Single-residue edits to a nanobody against a DUF2190 domain-containing protein

The target is a DUF2190 domain-containing protein from Pseudomonadota.

Target sequence: MRNHGLVKTFFAAAAFEGYRIVKFGADDDTVALATAPADKSLGVVDMLGASAAGVSCDIVLTGIAEVEYGGPVTRNDDLTADAQGRAVVAASGNRIIGKAMATGVLGDIGSVLLDRGVAA

Starting nanobody (numbered sequentially, not by an antibody scheme): QVQLVESGGGSVQAGGSLRLSCAASGQTSNIRKYGWFRQAPGKEREGVAALYTDSGSAYYADSVKGRFTVSLDNAKNTVYLQMNSLKPEDTALYYCAANVLIYLDDGSYVARLYWGQGTQVTVSA

The predicted pose of the binder on its target:
Amino acid sequence: MRNHGLVKTFFAAAAFEGYRIVKFGADDDTVALATAPADKSLGVVDMLGASAAGVSCDIVLTGIAEVEYGGPVTRNDDLTADAQGRAVVAASGNRIIGKAMATGVLGDIGSVLLDRGVAA
Amino acid sequence: QVQLVESGGGSVQAGGSLRLSCAASGQTSNIRKYGWFRQAPGKEREGVAALYTDSGSAYYADSVKGRFTVSLDNAKNTVYLQMNSLKPEDTALYYCAANVLIYLDDGSYVARLYWGQGTQVTVSA
């Protein structure tokens, strides 16, 4: 299930696969893979990802995005980034990208309602 | 659950055109998106174009915008990549991918990516 709100084009700071969580890079128009629960996650890169630094990529910023799960996820869990920018269940105090819309397991492309914050 | 078979690759001179095909079989009604990807030797796999099956919307990498067009023939379960104004840097193994819904017992769903074997495109100067 997916219902995009705002999608914006950014430049990639490095190569990364599609369906991964990203954060701001060094410049206003760049994004990098989010690789830790403390990263201030911005959104999720769409299917095509980015092949190298400097290429354009489309980032879902609002609405419901598709994101690869990095482990077991239950519907309604708060989600954060793992070391590969996949969505995993957040622990208290982690930054979150949003709320899981579907239960799934490692490798599934699940759904996240984008709602950035900090897990309680 | 879904098989993807690419065809239409070959050799062409710069400025030429090729049309790639990707025939899908199996649980094709569960396909939500098709994608074309390419990988040149020694490089990371690069997303090229995507097509959403529900809306027909197409998306392209900057390097191919205006030159490549993705389209879908629903009756044949076949997605195409029309490649015009080809350049030597378009030389790569081109893969078809599909984002396929997997329905769970509780009526919800996740998706998985399925990949084809690839078809070679070679563009000479």
């Amino acid at each position: 299930m997916r219902n995009h709100g705002l999608v914006k084009t950014f430049f990639a700071a490095a190569a990364f696969e599609g369906y991964r969580i990203v954060k701001f890079g060094a410049d206003d128009d760049t994004v990098a893979l989010a690789t830790a629960p403390a990263d201030k996650s911005l959104g999720v890169v769409d299917m095509l990802g980015a092949s190298a630094a400097g290429v354009s990529c489309d980032i879902v910023l609002t609405g419901i995005a598709e994101v690869e799960y990095g482990g077991p996820v239950t519907r309604n869990d708060d989600l954060t980034a793992d070391a590969q920018g996949r969505a995993v269940v957040a622990a208290s105090g982690n930054r979150i990208i949003g709320k899981a819309m579907a239960t799934g397991v490692l490798g599934d492309i699940g759904s996240v309602l984008l709602d950035r914050g900090v897990a309680a | 659950q879904v098989q993807l078979v690419e065809s239409g690759g070959g050799s062409v001179q710069a400025g030429g055109s090729l049309r790639l095909s990707c025939a899908a079989s199996g649980q094709t009604s569960n396909i939500r998106k098709y994608g074309w990807f390419r990988q040149a030797p020694g490089k990371e796999r690069e997303g090229v174009a995507a097509l959403y099956t529900d809306s027909g919307s197409a998306y392209y990498a900057d390097s191919v915008k205006g030159r490549f067009t993705v389209s879908l023939d629903n009756a044949k379960n076949t997605v195409y990549l029309q490649m015009n104004s080809l350049k030597p840097e378009d030389t790569a193994l081109y893969y078809c991918a599909a984002n396929v819904l997997i329905y769970l017992d509780d009526g919800s769903y996740v998706a998985r990516l399925y990949w084809g074997q690839g078809t070679q495109v070679t563009v000479s100067a």

Every structure and binding outcome described here is computed, and none comes from a measurement.

(1) According to the structural model, G35->L in CDR1 of the binder greatly decreases binding to the target. In the starting design, which is the first incumbent, G35 only grazes target M47. With leucine there, the nanobody can no longer be placed on the target with confidence. Glycine has no side chain, so a likely explanation is that the branched leucine takes up room that target M47 needs. The starting design is retained.

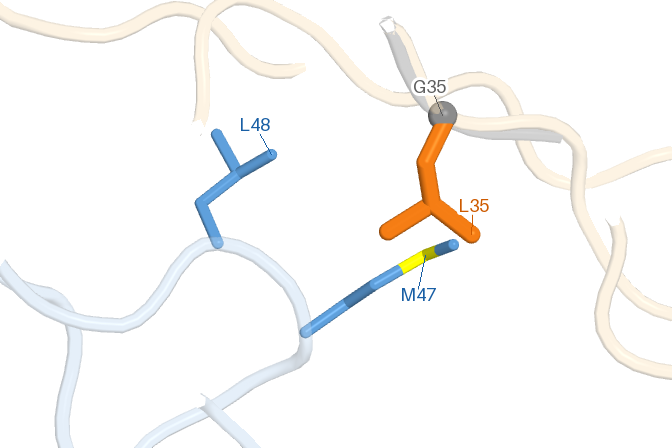
G35->L laid onto the incumbent's pose, with the old side chain in gray, the new one in orange and target M47 and L48 in blue. The close-ups each come from a single predicted structure, whose polar contacts are dashed; some don't hold up in repeat predictions, and the text doesn't count them.

(2) Checked in silico, G35->Y at the same CDR1 position looks like a severe downgrade. The glancing contact of glycine with target M47 gives way to a complex with no reliable arrangement. Aromatic rings often pack well against methionine, but only where there is space for them. That an aliphatic and an aromatic side chain fare alike suggests that bulk is the problem, and the incumbent keeps G35.

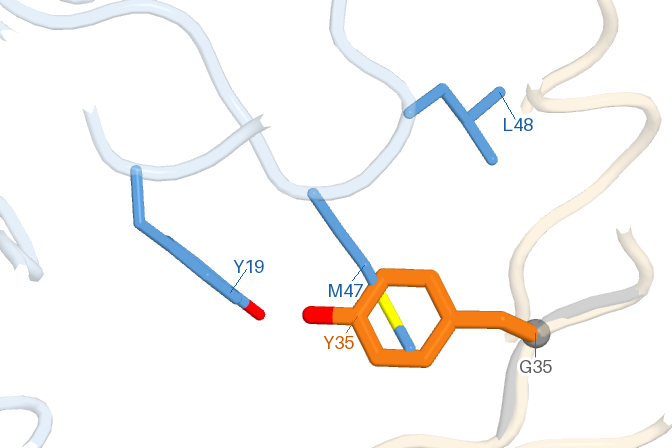
G35->Y superimposed on the incumbent's pose, with target Y19, M47 and L48.

(3) The Y34->R variant, edited one position earlier in CDR1, is predicted to bind the target worse. Arginine, like the tyrosine it replaces, has only marginal contact with target M47. Elsewhere, binder E46 gains a hydrogen bond to target S51 and binder S108 settles against target A102, so the contacts do not account for the decline. The aromatic ring may instead help support the nanobody's own fold. The edit is dropped.

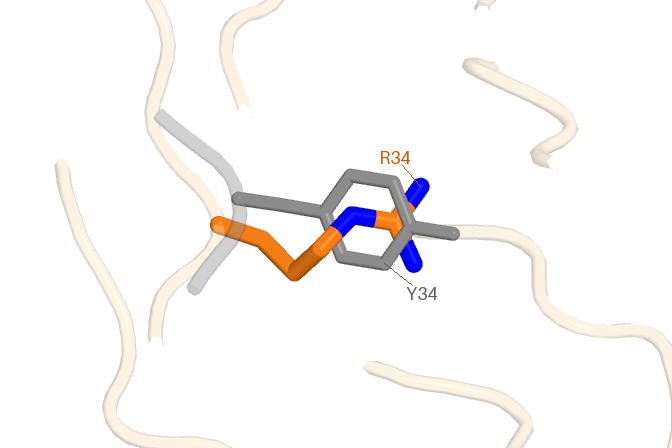
Y34->R in close-up, with no target residue near enough to be drawn.

(4) In the structural model, N99->W in CDR3 sharply decreases binding. The small amide of N99 forms hydrogen bonds with target Y19 and E66 in the incumbent, whereas the tryptophan variant has no dependable binding geometry. An amide can both donate and accept hydrogen bonds, while the much larger indole offers only a donor. Tryptophan probably crowds this polar site without satisfying it. N99 stays.

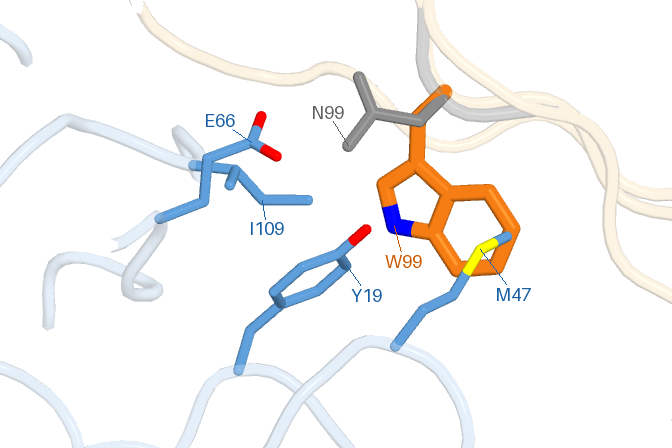
N99->W laid onto the incumbent's pose, among target Y19, M47, E66 and I109.

(5) Evaluated in silico, Y52->Q in CDR2 looks like an upgrade. Binder Y52 forms a hydrogen bond with target D46, but the smaller, more flexible glutamine makes no persistent contact with the target. Binder K33 also loses its salt bridge to target E66. These losses leave the predicted gain unexplained, although they suggest that neither interaction is essential. The variant carrying Q52 becomes the incumbent.

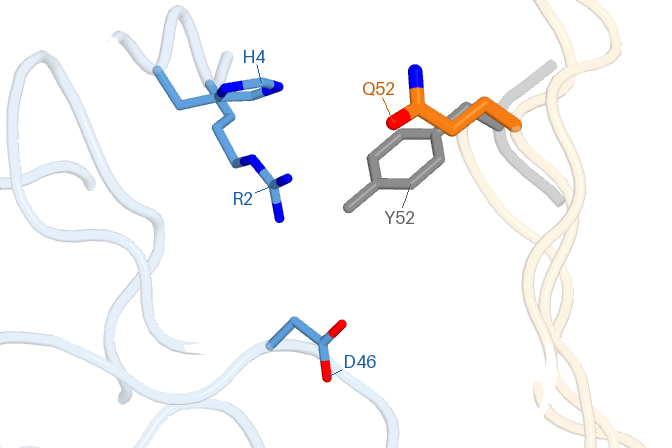
Y52->Q, shown with target R2, H4 and D46.

(6) The A111->S variant, edited in CDR3, is predicted to bind far worse than the new incumbent. Binder A111 forms a backbone-to-backbone hydrogen bond with I109, a strand residue of the target, and also packs against it. Serine keeps the backbone bond but loses the packing, and binder N99 loses its hydrogen bonds to target Y19 and E66. The added hydroxyl seems to suit the nonpolar isoleucine poorly and may unsettle the polar site nearby. A111 is retained.

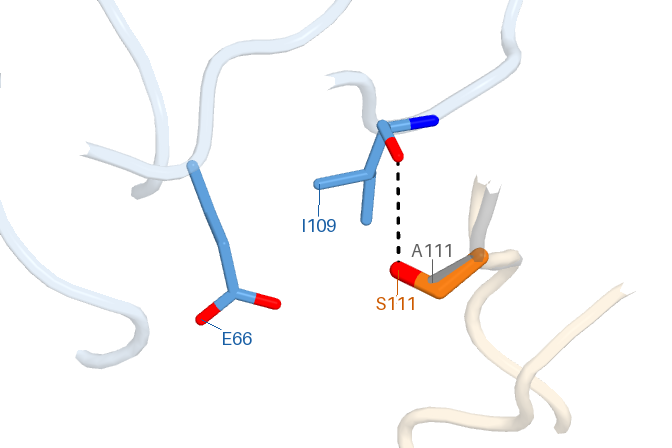
A111->S beside target E66 and I109.

(7) According to the model, N99->H in CDR3 greatly decreases binding. The incumbent has hydrogen bonds from N99 to target Y19 and E66, but the variant's placement is too uncertain for any new contacts to be assigned. Histidine can also donate and accept hydrogen bonds, so polarity alone appears insufficient here. Its rigid ring may be too wide, or may hold the polar atoms at unsuitable angles. The incumbent is unchanged.

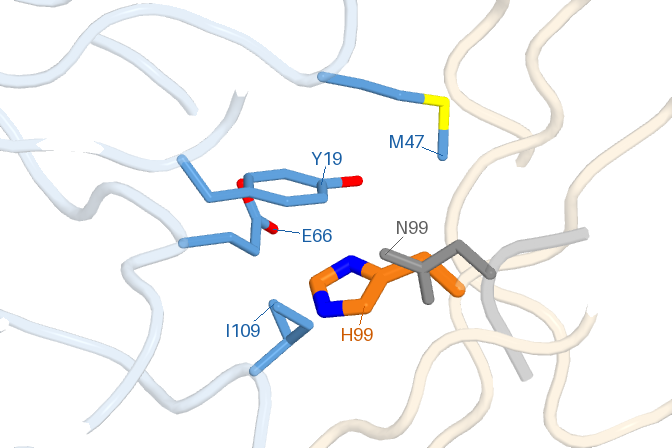
N99->H, with target Y19, M47, E66 and I109.

(8) In silico, L113->S in CDR3 looks like a major downgrade. Binder L113 rests against target Y19 and I109, where an aromatic ring and an aliphatic side chain offer a hydrophobic surface. With serine, no convincing complex emerges. A short polar side chain presumably leaves that surface uncovered and forfeits the benefit of shielding it from water. The edit is not kept.

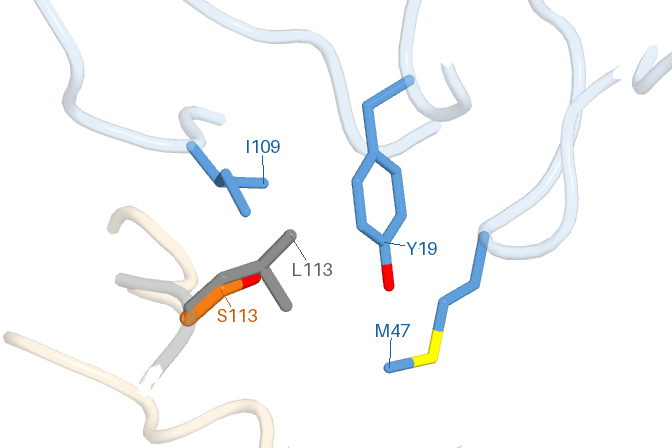
L113->S superimposed on the incumbent's pose, with target Y19, M47 and I109.

(9) The L113->N variant is predicted to bind the target far worse. In place of leucine's packing against target Y19 and I109, the model finds no well-defined way for the chains to meet. Asparagine is close to leucine in size and branches at the same atom, but it ends in a polar amide. Together with the serine result, this suggests that the position needs hydrophobic character as well as volume. L113 stays.

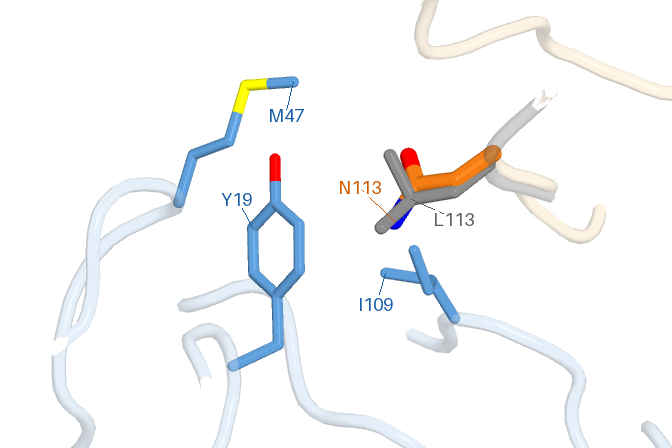
L113->N laid onto the incumbent's pose, next to target Y19, M47 and I109.

(10) The structural model indicates that A111->V in CDR3 strongly decreases binding. Alanine meets target I109 through both a backbone hydrogen bond and packing, whereas the valine variant cannot be positioned reliably. Valine is nonpolar, so polarity cannot be the only constraint at this position. Serine and valine are both larger than alanine, and the closely paired backbones may leave room for little more than a methyl group. The incumbent keeps A111.

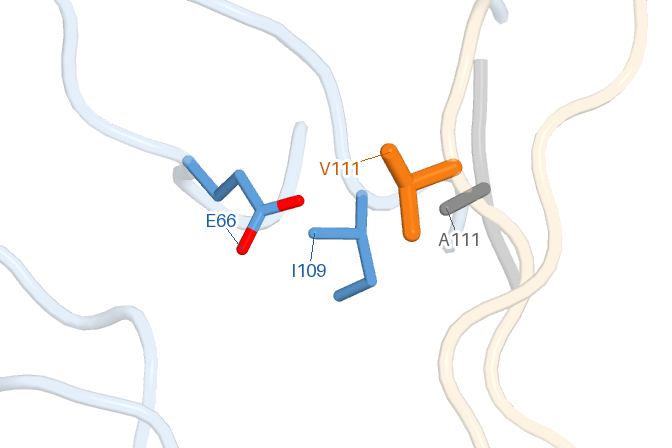
A111->V, shown with target E66 and I109.

(11) Checked in silico, R32->Q in CDR1 looks like a downgrade. In the incumbent, binder R32 forms a salt bridge with target E66. The shorter, neutral glutamine holds no lasting contact with the target, and binder Y59 in CDR2 also loses its packing against target L48. Removal of the charge pair is the simplest explanation, although the change at Y59 may contribute. R32 is retained.

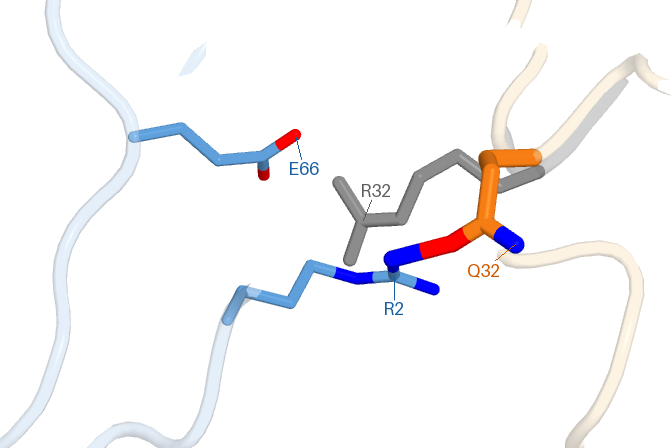
R32->Q, with target R2 and E66.

(12) The K33->E variant, a charge reversal in CDR1, is predicted to bind the target better. In the incumbent, binder K33 lies against target M47 and holds its positive charge close to that of target R2. Glutamate preserves the M47 contact, and binder Q52 now packs against target R2. Relief of the repulsion with R2 plausibly underlies the gain, and it appears to outweigh the cost of placing E33 near the negative charge of target E66. The variant, carrying E33 and Q52, becomes the incumbent.

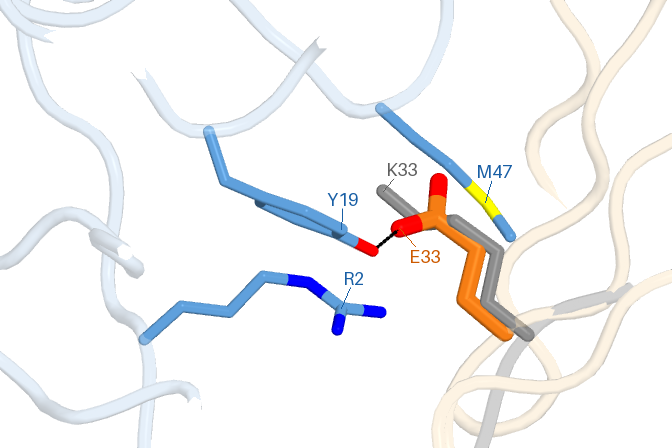
K33->E among target R2, Y19 and M47.

(13) According to the structural model, L104->K in CDR3 increases binding to the target. Binder L104 only brushes T103, in a loop of the target, while lysine forms a hydrogen bond with that residue's backbone. A long, flexible side chain ending in an amino group is well suited to reaching a backbone carbonyl, and leucine has no such donor. The new bond is the likely source of the gain. K104 joins E33 and Q52 in the incumbent.

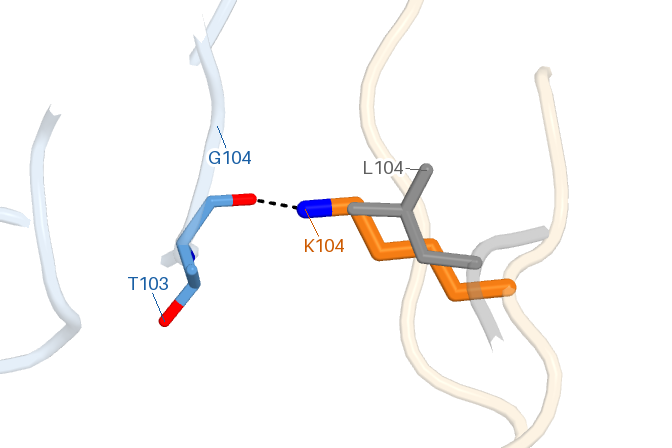
L104->K beside target T103 and G104.

(14) Assessed in silico, V110->Y in CDR3 looks like a downgrade. Valine and tyrosine both lie against target D108, so the larger ring gains no new partner. Meanwhile, binder E44 in the framework loses its contact with target A15. The ring may shift how the nanobody sits on the target, but the local contacts offer no clear cause. V110 stays.

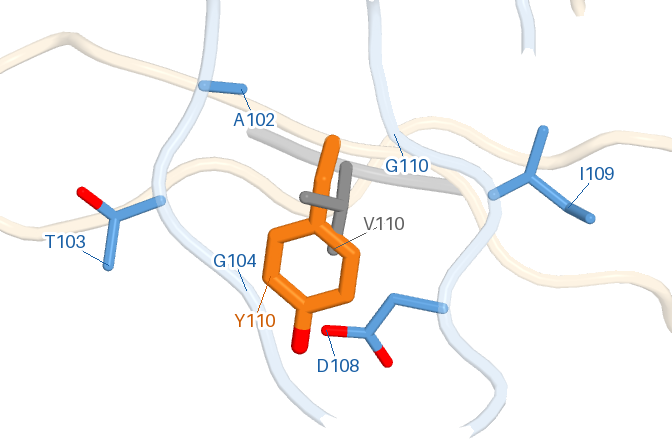
V110->Y, with target A102, T103, G104, D108, I109 and G110.

(15) The L113->F variant, edited in CDR3, is predicted to bind the target far worse. Leucine packs against target Y19 and I109, whereas phenylalanine keeps Y19 but exchanges I109 for target M47. Hydrophobicity alone therefore seems not to be enough. Read alongside the serine and asparagine variants, the result points to a need for a nonpolar side chain of leucine's size and shape, able to meet target Y19 and I109 together. The edit is dropped.

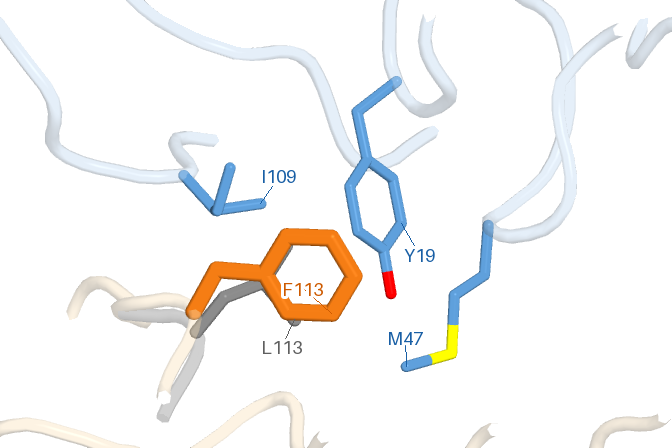
L113->F, shown with target Y19, M47 and I109.

(16) In the structural model, Y34->F in CDR1 leaves binding essentially unaffected. Phenylalanine skims target M47 just as tyrosine does, so the hydroxyl appears dispensable. Since arginine at this position is predicted to weaken binding, the aromatic ring is probably the useful feature, perhaps through a role within the nanobody itself. The incumbent keeps Y34.

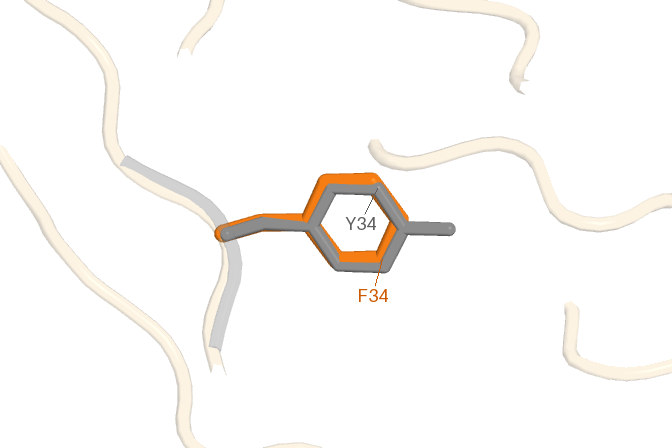
Y34->F in close-up, with no target residue within drawing distance.

(17) Checked in silico, N99->Q in CDR3 looks like a wash. Glutamine is longer by a methylene group but reproduces the hydrogen bonds of asparagine to target Y19 and E66. A salt bridge that binder E33 makes with target R2 in the incumbent is lost, with no evident net cost. The contrast with histidine and tryptophan suggests that this site accepts an amide of either length but accommodates rings poorly. The incumbent stands, with N99.

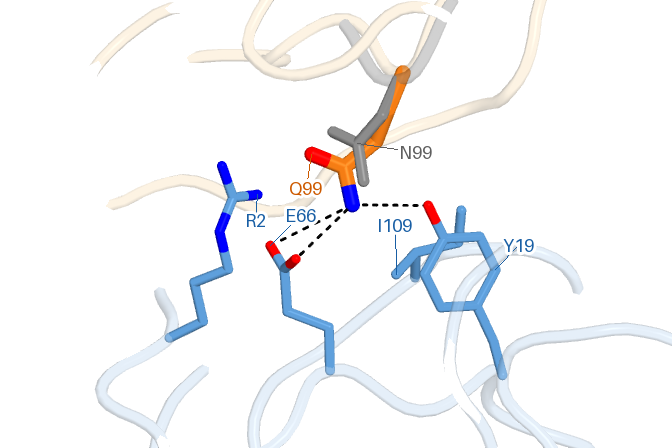
N99->Q, shown with target R2, Y19, E66 and I109.

The best design overall is the last incumbent, which carries Y52->Q, K33->E and L104->K. It is predicted to bind far better than the starting nanobody, and its interface is modelled with confidence.

Final sequence: QVQLVESGGGSVQAGGSLRLSCAASGQTSNIREYGWFRQAPGKEREGVAALQTDSGSAYYADSVKGRFTVSLDNAKNTVYLQMNSLKPEDTALYYCAANVLIYKDDGSYVARLYWGQGTQVTVSA

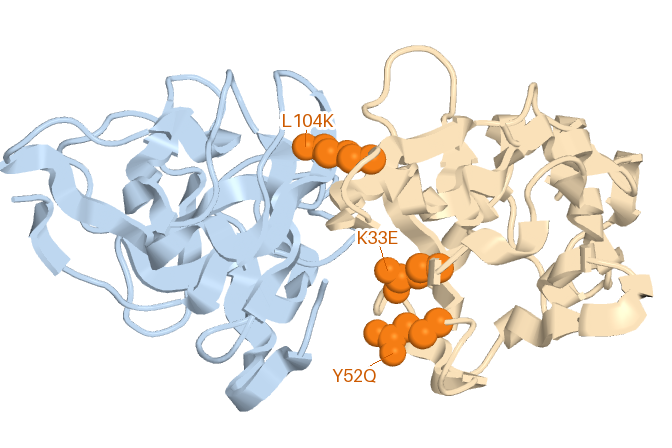
The whole final complex, with the target in pale blue, the binder in pale orange and the side chains that differ from the start as orange spheres.

For this target, the predictions favor a binder whose CDR3 fits closely against the target's strand residues Y19, E66 and G107 to I109. Binder position 111 is best served by alanine, which pairs with the backbone of target I109 and packs against it. Position 113 favors leucine against target Y19 and I109, and position 99 favors an amide, asparagine or glutamine, bonded to target Y19 and E66. Around this core, valine is preferred to tyrosine at binder position 110, and lysine at 104 reaches the backbone of target T103. Binder R112 adds a salt bridge to target D108 and hydrogen bonds to the backbone of target L106 and G107, although no variant tests it.

Outside CDR3, the modelled interface centers on the target loop containing M47 and L48, which binder E33, F37, A50 and Y59 cover. The predictions favor glycine at binder position 35 and an aromatic ring at 34. Charge preferences are local: a positive residue at binder position 32 pairs with target E66, while a negative one at the adjacent position 33 suits target R2. Glutamine is favored over tyrosine at binder position 52, for reasons the contacts leave unclear.

The binder changes predicted to cost the most are bulky side chains at 35, rings at 99, even modest enlargement at 111, and polar or aromatic replacements at 113. The predicted gains come from leaving those positions intact and adjusting polar and charged side chains near target R2 and T103.